Side-chain substitutions in a minibinder against a CdiI immunity protein

The target is a CdiI immunity protein domain-containing protein from Morganellaceae.

Target sequence, possibly a single domain of the protein: MAPIMRKNQLKQQKEKDQVADMNENIKLRLLENKDDLIEGTFCYSLFEESIFCPDLMTEFVEIAEFFLSYNNDLEIKQLLEWIISCVEQCFSSHHDENDYYHIKNYSIDIESKWENIWKPKLNYLLDIKGN

Starting binder sequence: MSEELRALRDAVLEFRAKVAAALEGEPVPLAVGMMPLEGDPPLGRRFRRRMRQAYDPNGLDRLYELLTEVLEIVEAA

The two are predicted to dock like this:
């Protein structure tokens, strides 16, 4: 009885430690977008290279949804607000003939997916009150 | 003042004017002050990156103040 319960308690503690490490790694991965000099992030691609990468946006949204479903984290929500605002500025500048910034791989399909898929999902994540 | 510093001063002035217009409610795109220009000198690229990192759509008044401080520094050099 005692050895079995003690072994189960140690297994549960080890699993909690592994979950906590995974959550911190996920948060750090999301926050790499704020440091927009880290290659391979969505923000680096869009802001530094003027390339909207749909796969990187999809990945970011999926990871953010997973994280925020279990963690009501203000820092990550502020990151989402910042990303939405910067992406909106990129599209606004792309459509302004007097602005020099343009999205090199712009297409109506990319902007439609932003407006109808990615941005609405990000806004939803800002409004969830997770536990 | 060096040619690079003059280009930076002009970029700061232009972006601050756009932020002021946005504060007054004009729908002005701000990416020009936050994203790199092709051929941009190193100070210009660093400036735009710093502005992008400081950008808060709910804090444009603080961004305007920051731009004023940057302008004072550039003009004092």
């Amino acid at each position: 009885m005692a050895p079995i319960m003690r072994k189960n308690q140690l297994k549960q503690q080890k699993e909690k430690d592994q979950v906590a490490d995974m959550n911190e790694n996920i948060k750090l991965r999301l926050l790499e977008n704020k440091d927009d000099l880290i290659e391979g992030t969505f923000c680096y691609s869009l802001f530094e290279e003027s390339i909207f990468c749909p796969d990187l946006m999809t990945e970011f949204v999926e990871i953010a949804e997973f994280f925020l479903s279990y963690n009501n984290d203000l820092e990550i929500k502020q990151l989402l607000e910042w990303i939405i605002s910067c992406v909106e500025q990129c599209f606004s500048s792309h459509h302004d003939e007097n602005d020099y910034y343009h999205i090199k791989n712009y297409s109506i399909d990319i902007e439609s997916k932003w407006e109808n898929i990615w941005k609405p999902k990000l806004n939803y994540l800002l409004d969830i009150k997770g536990n | 003042m060096s040619e690079e510093l003059r280009a930076l001063r002009d970029a700061v002035l232009e972006f601050r004017a756009k932020v002021a217009a946005a504060l007054e409610g004009e729908p002005v795109p701000l990416a020009v002050g936050m994203m790199p220009l092709e051929g941009d000198p190193p100070l210009g690229r660093r400036f735009r990156r710093r502005m992008r990192q400081a950008y808060d759509p709910n804090g444009l008044d603080r961004l305007y103040e920051l731009l004023t401080e940057v302008l004072e520094i550039v003009e004092a050099a």

All structures and binding effects described here are computed predictions, not laboratory measurements.

The first step makes the substitution P36->A in the starting design, which serves as the initial reference, and the variant is expected to be a much weaker binder. P36 lies in a binder loop and rests against target E48. With alanine there, the binder cannot be placed reliably on the target. Proline restricts the backbone, and this version of the loop may depend on that stiffness.

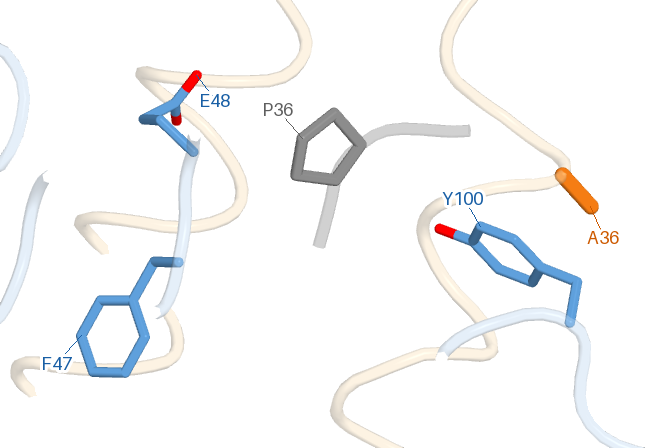
P36->A laid onto the reference pose, with the old side chain in gray, the new one in orange and target F47, E48 and Y100 in blue. Here and below, any dashes link polar atoms that lie close in one sampled model; some don't hold up in repeat predictions, and the text doesn't count them.

Step 2 combines L30->Q and L37->D, and the result is also expected to bind much more weakly. In the reference, binder L30 touches target Q89 and hydrogen-bonds to it through the backbone, while binder L37 lies against target Y100. Making both loop leucines polar leaves no dependable model of the complex, and their effects cannot be separated.

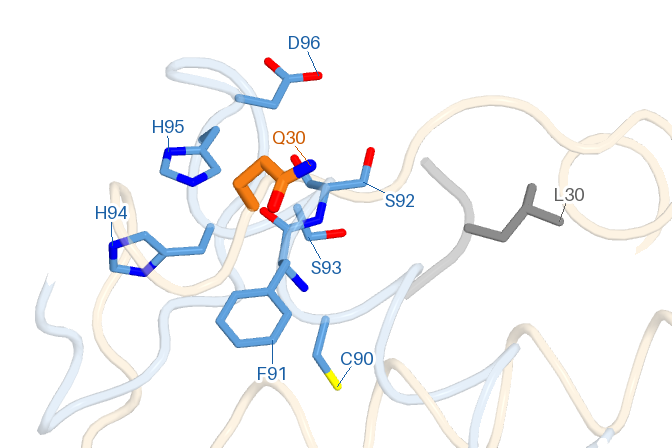
L30->Q laid onto the reference pose, beside target residues C90 to D96.

R52->N, in the binder's second helix, is expected to give a much weaker binder. The arginine forms salt bridges with target D36 and E48, leans on F47 and makes a backbone hydrogen bond to W82. The variant has no convincing bound arrangement, perhaps because asparagine is too short to lie along target F47 and still offer a polar group to E48.

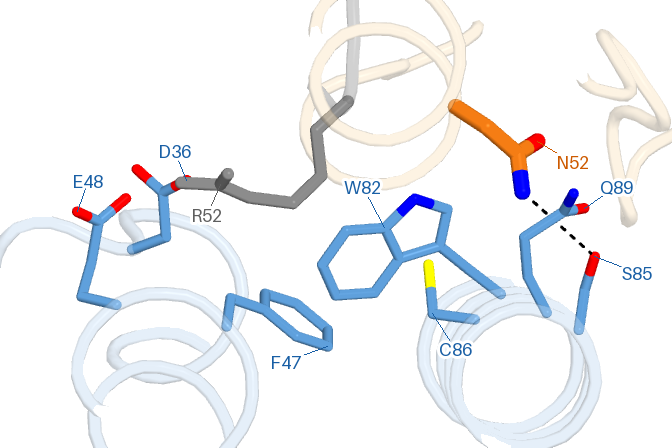
R52->N with nearby target residues, including D36, F47, E48 and W82.

With V32->S in step 4, the design is expected to be a much stronger binder. The loop valine contacts target Y100 and hydrogen-bonds to it through the backbone, whereas serine bonds to target D99. Binder K18 also gains a salt bridge to D99, and binder A31 gains a backbone hydrogen bond to target S93 and contact with Y101. A small hydroxyl side chain suits a carboxylate partner and may let the surrounding loop settle closer. This variant becomes the reference.

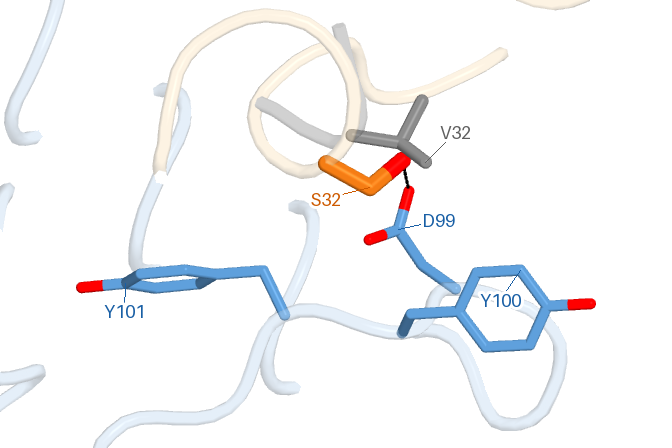
V32->S beside target D99, Y100 and Y101.

Q53->K leaves the expected binding essentially unchanged. The glutamine, in the second helix, hydrogen-bonds to the backbone of target K34, while lysine only grazes K34, D36 and W82. Binder R49 meanwhile trades its salt bridge with target D36 for one with E48. The glutamine's bond appears to matter little, but the change brings no advantage and is not kept.

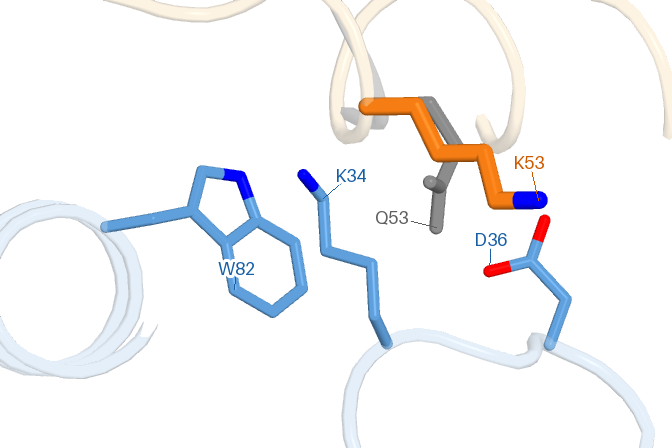
Q53->K beside target K34, D36 and W82.

Step 6 pairs P36->K with R49->T, and a much weaker binder is expected. In the reference, binder P36 meets target E48, and binder R49 pairs with target D36 and touches target L37. No trustworthy complex emerges for the variant. A looser loop, the shorter uncharged side chain on the helix, or both could be responsible.

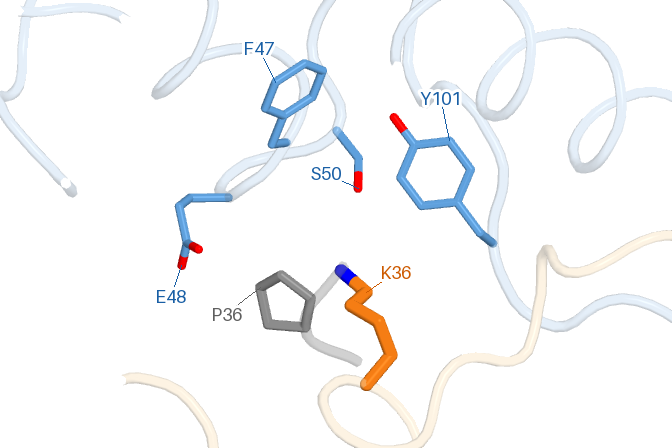
P36->K laid onto the reference pose, with target F47, E48, S50 and Y101.

The G44->V variant is expected to be a stronger binder. Neither residue at this position in the second helix makes lasting contact with the target. Elsewhere, binder L37 gains contact with target Y101, and binder R49 loses its salt bridge to target D36. The benefit is presumably indirect, with valine perhaps limiting flexibility or filling space within the binder, though the contacts do not establish this. V44 joins S32 in the reference.

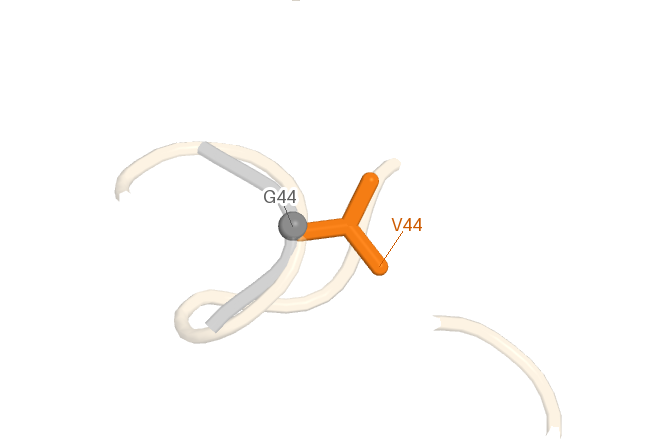
G44->V, with no target residue close enough to be drawn.

In step 8, P29->E is expected to make the binder much weaker. The loop proline sits against target S92, S93, D96 and D99. Glutamate keeps these contacts except for D99, but brings its negative charge close to D96, and binder L37 loses touch with target Y101. Repulsion from this acidic part of the target is the likely cause.

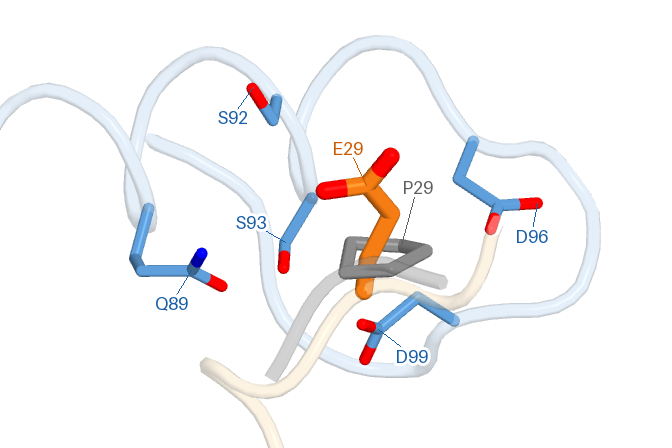
P29->E among target Q89, S92, S93, D96 and D99.

Step 9 introduces P29->S and P36->A together, giving what is expected to be a stronger binder. S29 preserves the proline's contacts and adds hydrogen bonds to target D96 and to both the side chain and backbone of S92. A36 still rests on target E48 and now makes a backbone-to-backbone hydrogen bond with F47. Binder M35 also gains contact with target C86 and C90, and binder R49 forms a salt bridge to target D35.

Both substitutions are carried forward, and neither can take the credit alone. Each restores a backbone NH that proline lacks, and serine adds a hydroxyl, so the loop has more ways to hydrogen-bond. Since P36->A alone is strongly unfavorable in the starting design, its effect seems to depend on the rest of the binder.

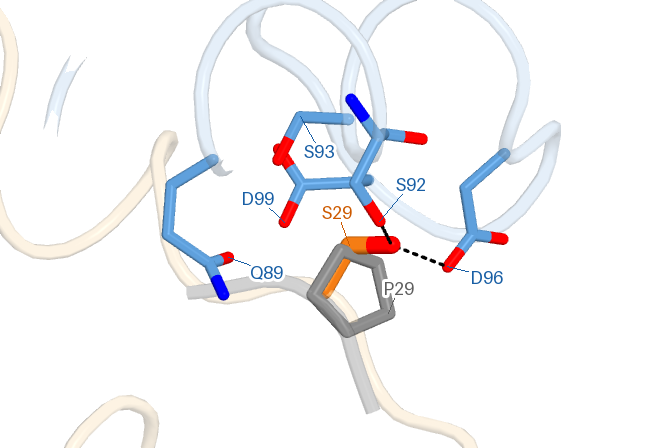
P29->S among target Q89, S92, S93, D96 and D99.

A much weaker binder is expected when S29->H is combined with R52->S. The pair removes the serine that bonds to target S92 and D96 along with the arginine that bridges target D36 and E48, and the variant's position on the target becomes uncertain. The short side chain at 52 recalls R52->N, although the bulkier histidine may also contribute.

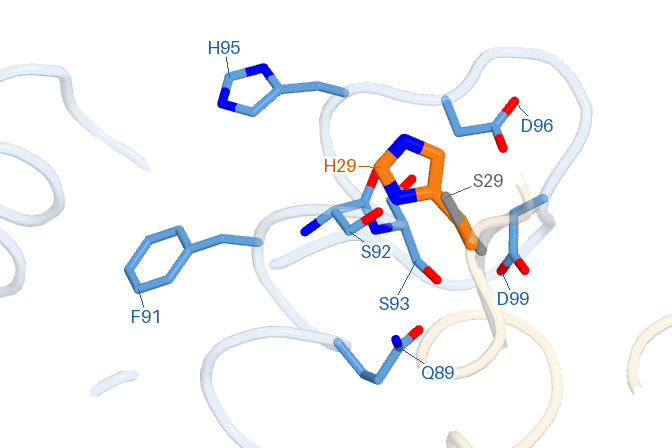
S29->H laid onto the reference pose, near target residues including S92, S93, D96 and D99.

Step 11 makes S29->P and L30->A, and this design is expected to be a weaker binder. Proline still touches target S92, S93 and D96 but cannot supply the serine's hydrogen bonds. A30 keeps the backbone bond to target Q89 and adds one to S93, while giving up the leucine's packing against Q89. Either loss could account for the decline.

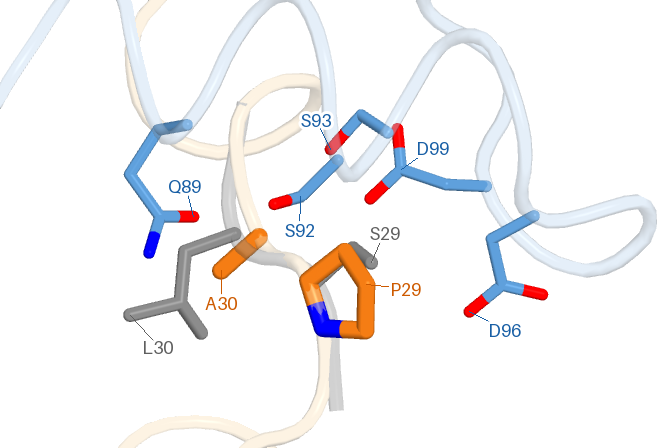
S29->P and L30->A with target Q89, S92, S93, D96 and D99.

L37->K in the binder loop is likewise expected to weaken binding. Leucine lies against both target Y100 and Y101, but lysine retains only Y100. The loop's other contacts shift as well: binder S32 gains contact with target D99 and hydrogen bonds to the backbone of Y100 and Y101, while binder S29 loses its bond to D96 and its packing against D96 and D99. The cost may come from this disturbance around S29 more than from the local change.

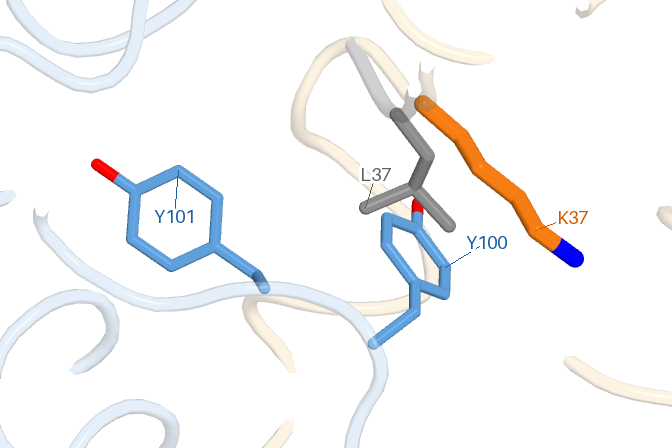
L37->K beside target Y100 and Y101.

After A31->G, the binder is expected to be about as strong as the reference. Glycine keeps the backbone hydrogen bond to target S93 and loses the alanine's contacts with Q89 and Y101. This suggests that the methyl group adds little at this loop position. The reference retains A31.

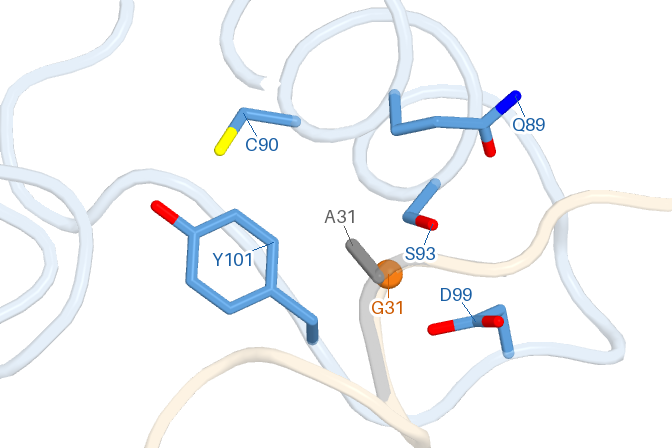
A31->G among target Q89, C90, S93, D99 and Y101.

Step 14, R52->I, is expected to produce a much weaker binder. Isoleucine fits against target F47, W82 and C86 and keeps the backbone bond to W82, but the salt bridges to D36 and E48 disappear. So do the contacts of binder M34 with target Q89 and binder M35 with target C86, and the salt bridge from binder R49 to target D35. Nonpolar contact alone appears insufficient at a site bordered by carboxylates.

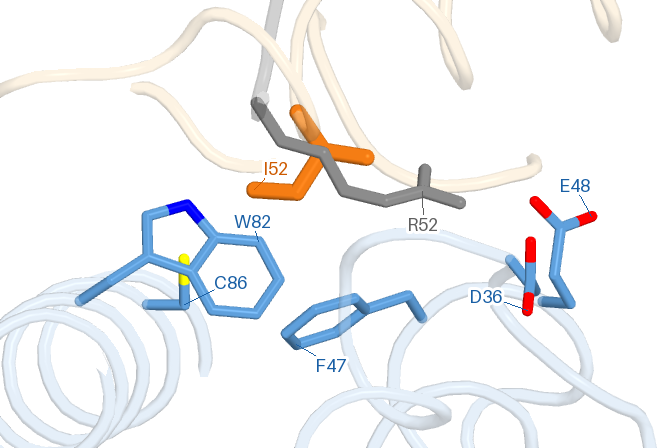
R52->I among target D36, F47, E48, W82 and C86.

The A31->K variant is expected to be a much weaker binder, and no reliable bound structure is obtained for it. Alanine is tucked against target Q89 and Y101, with its backbone bonded to S93. Given that glycine is tolerated, the simplest inference is that there is too little room for a long, charged side chain.

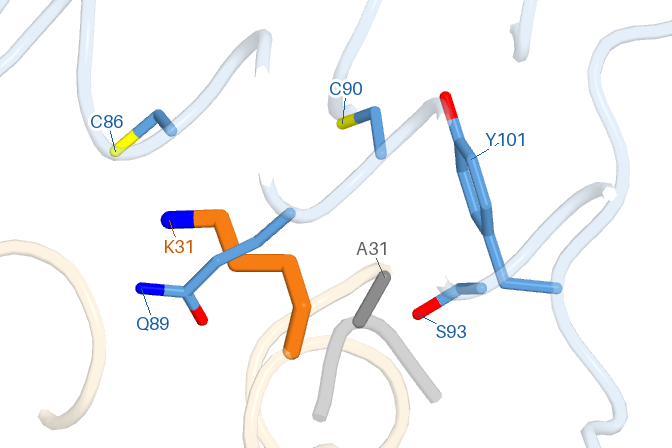
A31->K among target C86, Q89, C90, S93 and Y101.

No appreciable change in binding is expected from D10->E. This position in the binder's first helix has no persistent contact with the target in either form, and the substitution preserves the charge. D10 stays in the reference.

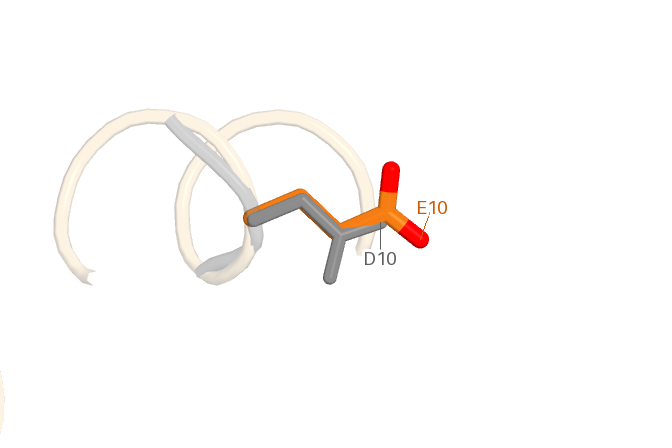
D10->E, with no target residue near enough to be shown.

In step 17, R52->Y is expected to give a binder of similar strength. Tyrosine lies against target F47, E48 and W82, hydrogen-bonds to E48 and keeps the backbone bond to W82. Binder R49 switches from target D35 and D36 to E48, and binder A31 loses contact with target Q89. Unlike isoleucine or asparagine, tyrosine offers both a broad packing surface and a far-reaching polar tip, which may be why it can stand in for arginine. The reference keeps R52.

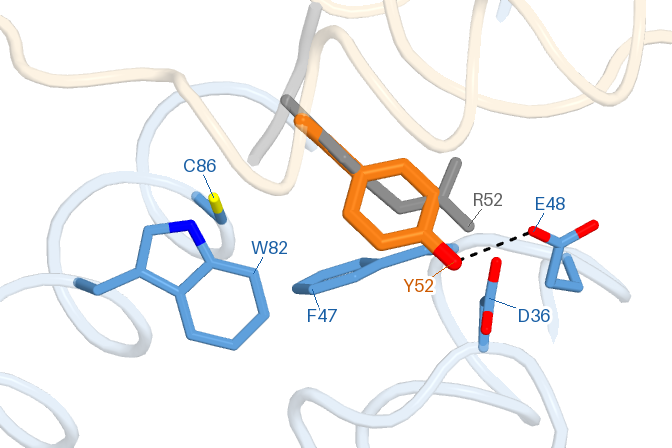
R52->Y among target D36, F47, E48, W82 and C86.

With L37->S, the design is expected to be neither a stronger nor a weaker binder. Serine gives up the leucine's packing against target Y100 and Y101 and only brushes Y100, while binder R48 gains a hydrogen bond to that tyrosine. The new bond may compensate, or the packing may be dispensable. Binder S29 keeps its contacts here, in contrast to L37->K. The substitution is not adopted.

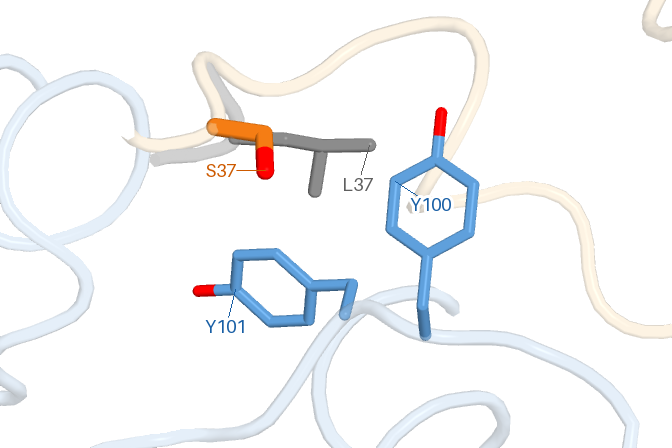
L37->S beside target Y100 and Y101.

Q53->I is expected to bind about as well as the reference. The hydrogen bond to the backbone of target K34 gives way to glancing contact with K34 and W82. Binder R49 gains packing against target D36 but loses its salt bridge to D35, and binder R52 loses its bridge to D36. These interactions seem to be expendable, and the reference is unchanged.

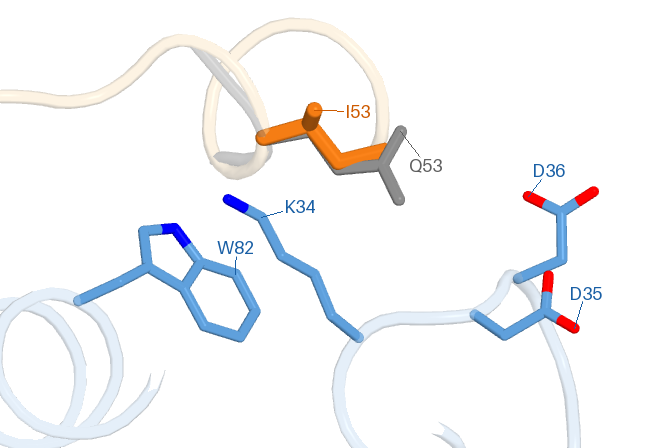
Q53->I beside target K34, D35, D36 and W82.

The best design of the series is the one from step 9, which carries P29->S, V32->S, P36->A and G44->V. It is expected to be a much stronger binder than the starting design, and its interface is modelled with confidence.

Final binder sequence: MSEELRALRDAVLEFRAKVAAALEGEPVSLASGMMALEGDPPLVRRFRRRMRQAYDPNGLDRLYELLTEVLEIVEAA

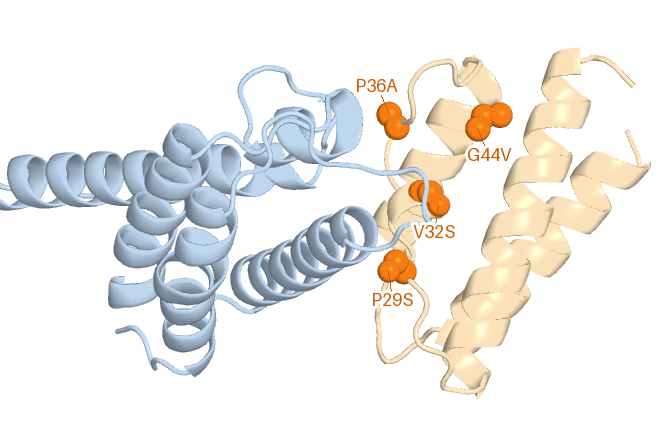
The final complex, with the target in pale blue, the binder in pale orange and the side chains that differ from the start as orange spheres.

The predictions favor an interface carried by the binder's loop from 29 to 37 and by its second helix. In the loop, they favor small hydrogen-bonding side chains facing the target's acidic patch: serine at 32 for target D99 and, in combination with alanine at 36, serine at 29 for target S92 and D96. Position 31 is best kept as small as alanine or glycine, while 37 accepts leucine or serine. Binder M35 lies against target F47, C86, C90 and Y101, and binder Y55 and P57 cover target S85, although no substitution tests them.

On the second helix, position 52 appears to need a long side chain that both covers target F47 and reaches E48 with a polar group, as arginine and tyrosine do. Binder R45 and R49 add salt bridges to the target's acidic residues, valine is preferred to glycine at 44, and position 53 is permissive. The predictions argue against negative charge at 29, lysine at 31 or 37, and a short or purely nonpolar residue at 52, and they suggest judging any replacement of P36 together with the rest of the sequence.